# Mutating a minibinder against a winged helix-turn-helix regulator

The target is a winged helix-turn-helix transcriptional regulator from Chloroflexota, possibly just one domain of it.

Target sequence: MSPEIEAEILLLHQQVCYALGDPTRILLLYILKDGPKSVGELTDLMRLPQSTVSRHLRVLRERSIVHAEKRGTSNLYTINDLRVVEALDMLRQVLNQQLADQAKLTAAIQSSNLPDEINHFTLRSK

Starting minibinder: MSPEEREELEDEAPNMAGSIALTALLLELMAKNGIGGVTEEDVQSHKDKMNKDLDEHLKKIKS

Nothing here comes from a binding experiment; every structure and outcome is a prediction.

## Candidate 1

N to A at position 15 and G to R at position 37 are together strongly disfavored by the calculation. The binder's N15, in its first helix, hydrogen-bonds to target Y18 and R25, which alanine's side chain cannot do. Its loop residue G37 makes a backbone hydrogen bond with target M1. The mutant has no reliable placement on the target, and either change could be responsible.

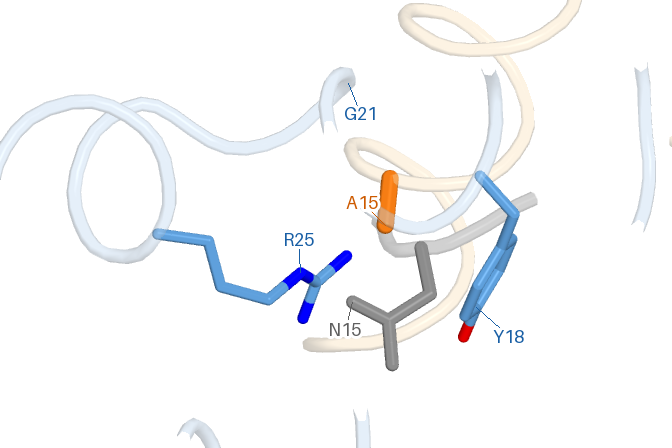
N to A at position 15 beside target Y18, G21 and R25, with the old side chain gray, the new one orange and the target blue. In every panel, a dashed line is a polar contact in that particular model; the text follows the consensus of the predictions, so the two can differ.

## Candidate 2

With G to L at position 18 and S to I at position 19, computed binding goes down sharply. In the binder's first helix, G18 grazes target C17 and G21, while S19 sits against target C17 and Y18. No convincing complex emerges, perhaps because this close approach leaves no room for the added bulk.

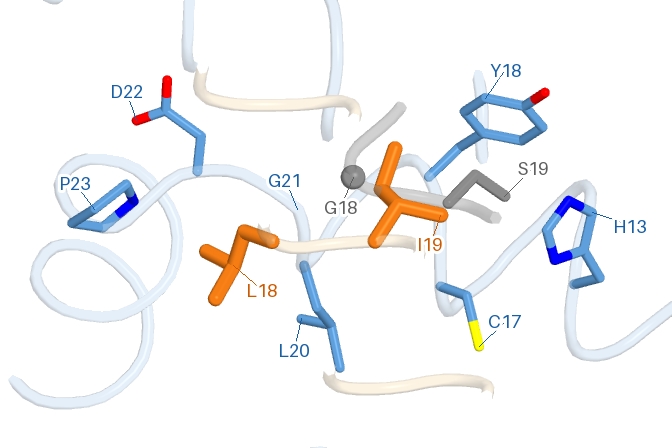
G to L at position 18 and S to I at position 19 near target H13, C17, Y18 and G21.

## Candidate 3

S to A at position 19 is predicted to bind better. Serine's hydrogen bonds to target H13 and the backbone of target H13 and Y18 disappear, but alanine still rests against target C17 and Y18. Alanine suits helices and has no hydroxyl to strip of water, which may outweigh the lost bonds. This becomes the working design.

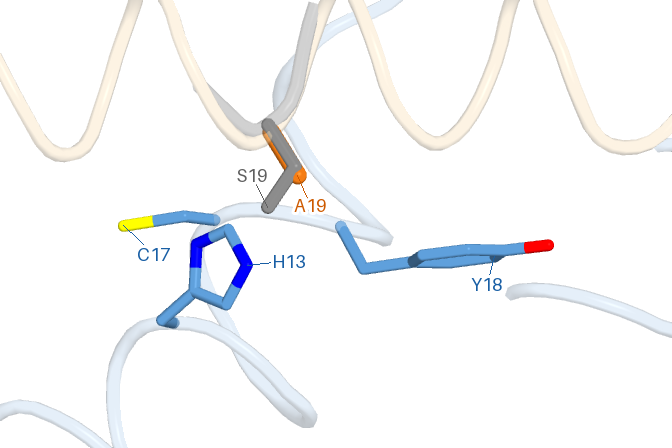
S to A at position 19 with target H13, C17 and Y18.

## Candidate 4

E to D at position 12 plus L to Y at position 26 is expected to reduce affinity greatly. The binder's E12 hydrogen-bonds to target Y18, and its L26 lies against target L12. Aspartate may fall short, or tyrosine may crowd its neighbors, but without a dependable model of the complex this stays open.

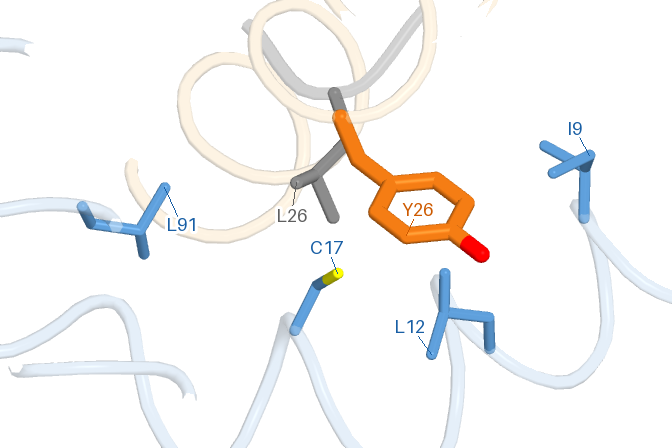
L to Y at position 26 among target I9, L12, C17 and L91.

## Candidate 5

L to V at position 22 and L to W at position 29, both in the first helix, are predicted to destabilize the complex. Valine keeps leucine's contact with target C17 but misses target L20. Tryptophan retains target V94 and adds target M90, while the binder's H46 loses target E6. The extra surface apparently does not make up for the losses.

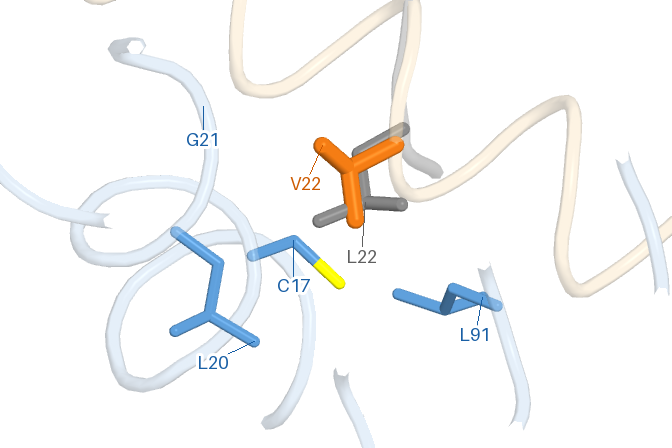
L to V at position 22 near target C17, L20, G21 and L91.

## Candidate 6

The calculation heavily disfavors N to S at position 15 combined with G to N at position 36. Serine still bonds to target R25 but loses the hydrogen bond to target Y18, and the binder's E12 lets go of that tyrosine too. The new loop asparagine meets target I5. A weakened hold on target Y18 is a plausible cause, though neither mutation is isolated.

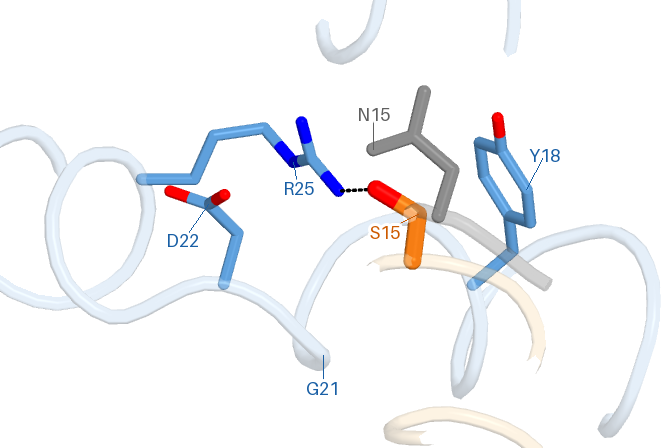
N to S at position 15 with target Y18, G21, D22 and R25.

## Candidate 7

Computed binding goes down with G to S at position 36 and D to N at position 42. The loop serine only brushes target I5, and N42, in the binder's second helix, touches target M1 as aspartate did. The binder's A19 slips off target C17. Losing glycine's flexibility or aspartate's charge might matter, but the contacts reveal little.

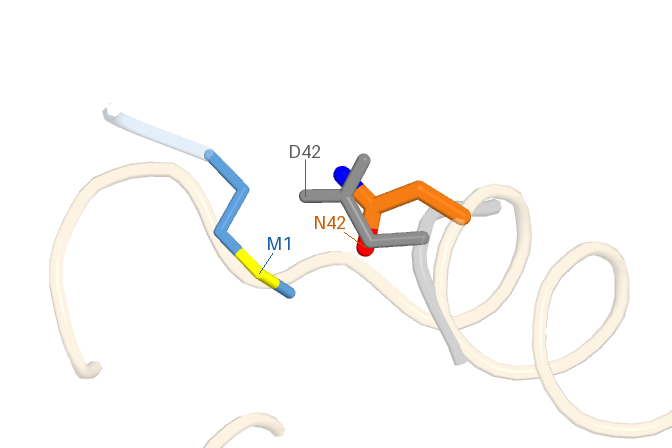
D to N at position 42 next to target M1.

## Candidate 8

A to K at position 19 is predicted to bind far worse. Where alanine nestled against target C17 and Y18, lysine brings a long, charged chain, and the binder no longer settles into a credible position. The site appears too tight or too sheltered for it.

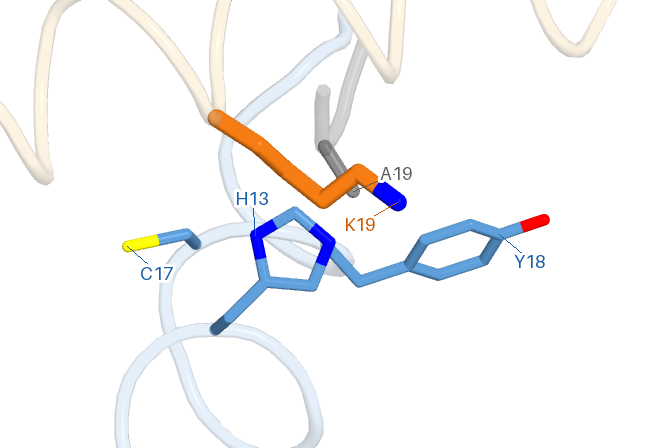
A to K at position 19 facing target H13, C17 and Y18.

## Candidate 9

P to R at position 14 together with M to H at position 50 is expected to enhance affinity. Proline had no consistent target contact, and arginine lands near target R55, a like charge that should not help. Removing proline may instead steady the first helix.

In the second helix, H50 lies against target H13 as methionine did, and the binder's H46 moves from target E6 to join it. The binder's A19 gains a backbone hydrogen bond to target H13 but loses target C17. The credit cannot be divided, and both mutations enter the working design.

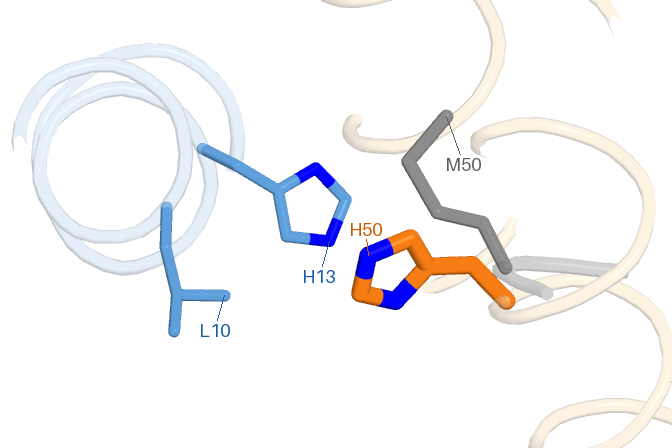
M to H at position 50 beside target L10 and H13.

## Candidate 10

L to K at position 22 is predicted to destabilize the complex severely. Leucine covers target C17 and L20, and with lysine no trustworthy arrangement is found. Burying a charge on this nonpolar patch is the likely cost.

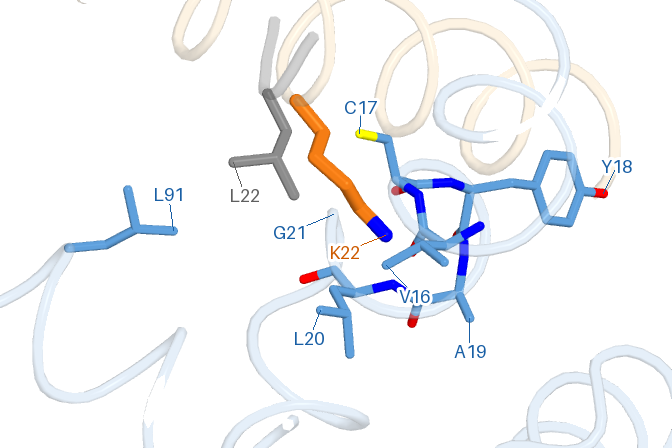
L to K at position 22, overlaid on the working design's pose near target C17, L20 and L91.

## Candidate 11

L to I at position 25 with D to N at position 42 is disfavored by the calculation. The first helix loses its faint touch on target L91, while N42 stays against target M1. Candidate 7 shared this asparagine and also declined, which casts suspicion on it, but it is never tested alone.

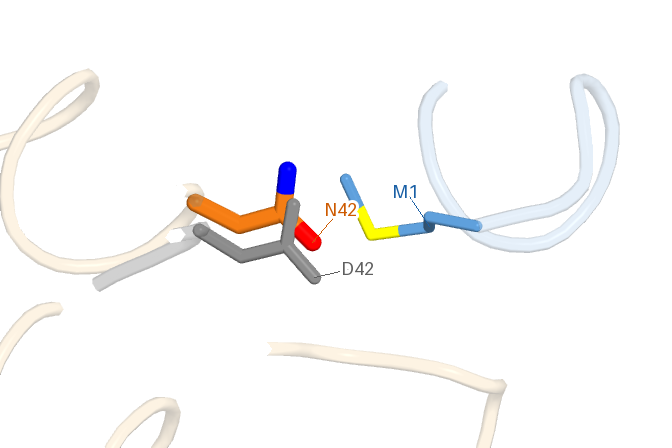
D to N at position 42 alongside target M1.

## Candidate 12

For N to I at position 15, computed binding drops steeply. Isoleucine is close to asparagine in size but cannot offer its side-chain hydrogen bonds to target Y18 and R25, and the modelled complex becomes uncertain. This single mutation suggests that the polar amide matters.

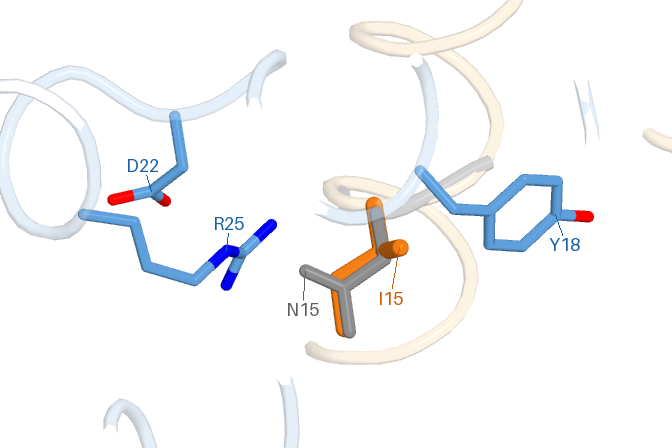
N to I at position 15 near target Y18, D22 and R25.

## Candidate 13

A to M at position 19 and H to N at position 46 are expected to reduce affinity substantially. Methionine touches target H13, C17 and Y18, but alanine's backbone hydrogen bond is gone, and N46 loses histidine's contact with target H13. Crowding at position 19 would fit the earlier results, though the loss at position 46 may contribute.

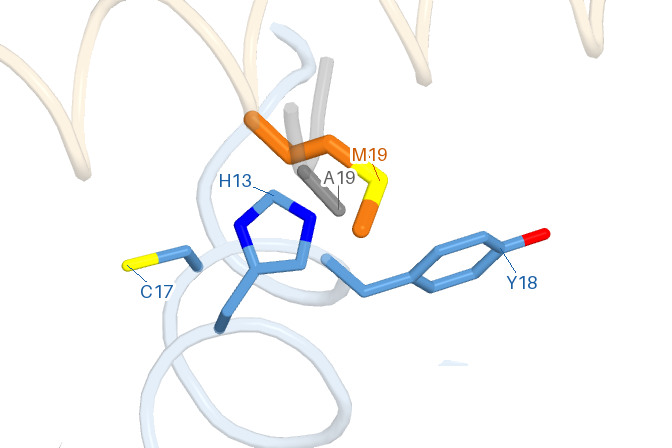
A to M at position 19 against target H13, C17 and Y18.

## Candidate 14

The design with N to F at position 15 and G to L at position 37 is predicted to bind much worse. Phenylalanine cannot replace the hydrogen bonds to target Y18 and R25, and leucine may strain the loop that meets target M1. The binder's placement is unresolved, so both explanations are inferences.

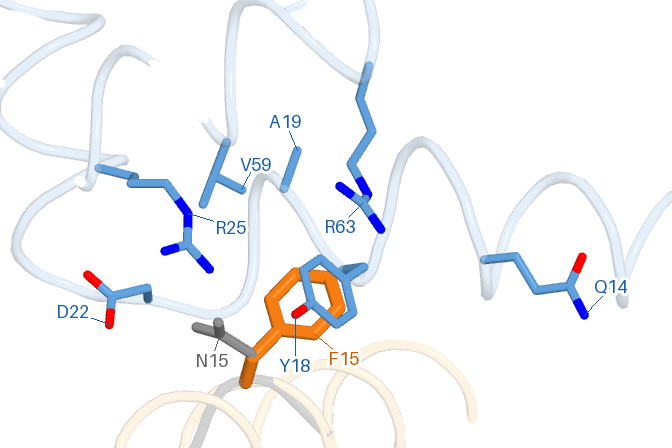
N to F at position 15, superimposed on the working design's pose near target Y18, D22 and R25.

## Candidate 15

D to G at position 11 paired with H to I at position 50 sends computed binding far down. Glycine gives up aspartate's salt bridge to target R55 and may loosen the first helix. Isoleucine still contacts target H13, while the binder's L29 leaves target V94. The lost bridge is a reasonable suspect, although the mutations are not separated.

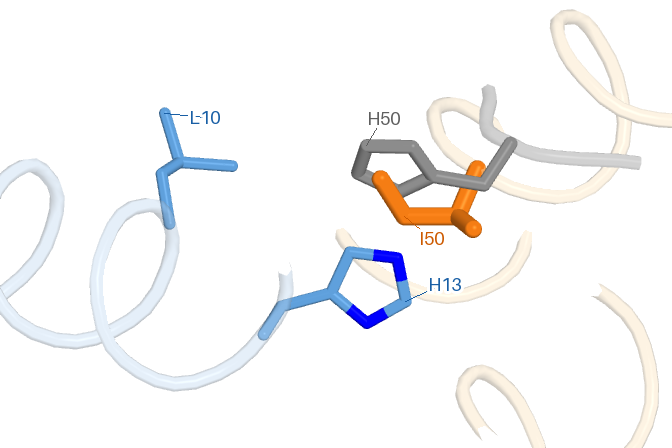
H to I at position 50 with target L10 and H13.

## Candidate 16

I to T at position 20 leaves predicted affinity about the same. Both side chains merely skim target H13, so this first-helix position seems peripheral, even though the binder's A19 loses its backbone hydrogen bond. The working design keeps isoleucine.

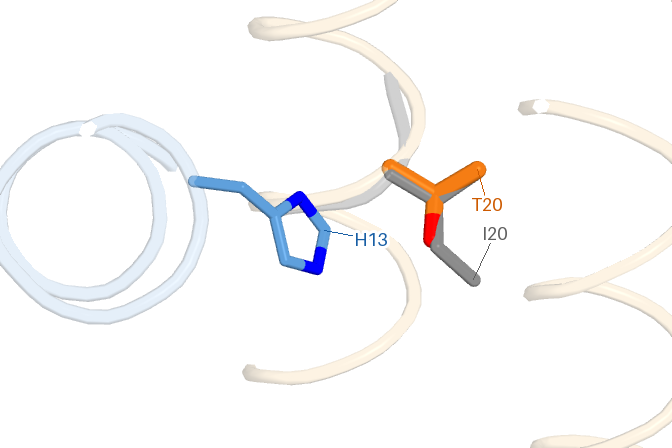
I to T at position 20 near target H13.

## Candidate 17

The calculation is essentially indifferent to L to V at position 26. Leucine lightly touches target L12, C17 and L91, whereas valine settles against target L12, and the binder's D42 gains a hydrogen bond to the backbone of target M1. Either aliphatic residue seems to fit, and leucine stays.

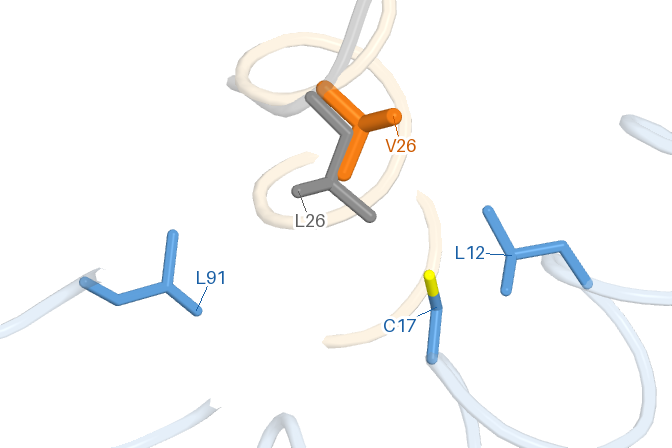
L to V at position 26 among target L12, C17 and L91.

## Candidate 18

N to I at position 15 with G to S at position 37 is strongly disfavored by the calculation. No clear binding arrangement remains to replace the bonds to target Y18, R25 and M1. The isoleucine alone did comparable damage in candidate 12, so little can be learned about the serine.

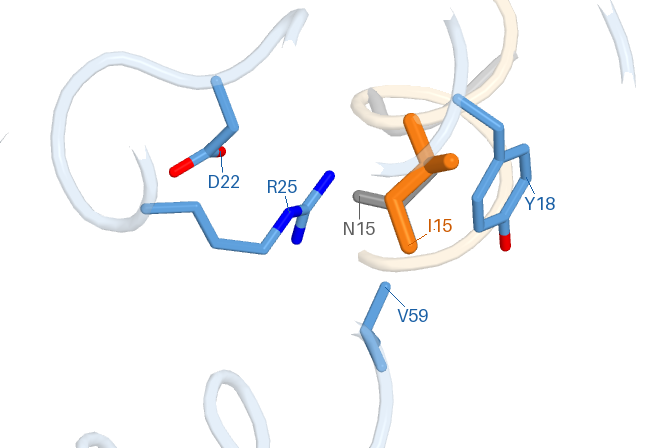
N to I at position 15, placed on the working design's pose beside target Y18, D22, R25 and V59.

## What this target wants

The best design is candidate 9, carrying P to R at position 14, S to A at position 19 and M to H at position 50. It is predicted to bind far better than the start, with a confidently modelled interface.

Final sequence: MSPEEREELEDEARNMAGAIALTALLLELMAKNGIGGVTEEDVQSHKDKHNKDLDEHLKKIKS

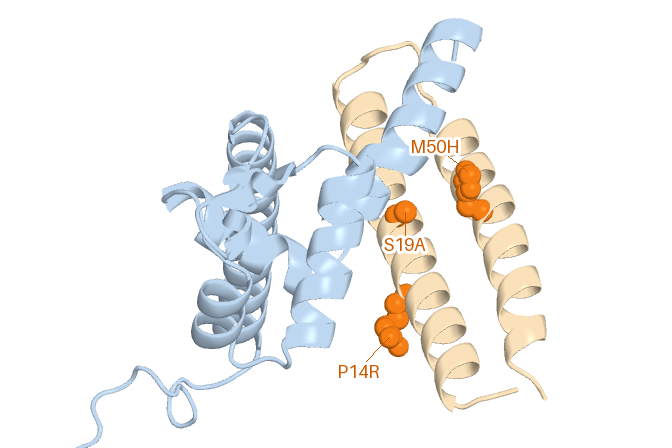
The final complex, with the target pale blue, the binder pale orange and side chains that differ from the start as orange spheres.

The predictions favor an interface carried mainly by the binder's first helix. Single mutations give the clearest lessons: asparagine at position 15 to bond with target Y18 and R25, a small alanine at 19 against target Y18, and a nonpolar leucine at 22 over target C17 and L20. Isoleucine at 15 and lysine at 19 or 22 are the changes most clearly to avoid.

Paired mutations lend weaker support to acidic residues at binder positions 11 and 12, facing target R55 and Y18, to histidines at 46 and 50 against target H13, and to keeping the loop glycines and D42. They also argue against bulk at 18 and 19 and perhaps proline at 14. The binder's T23 bonds to target H13 and its L27 and M30 cover target I9, but these remain untested. Positions 20 and 26 tolerate threonine and valine, respectively, with no predicted gain.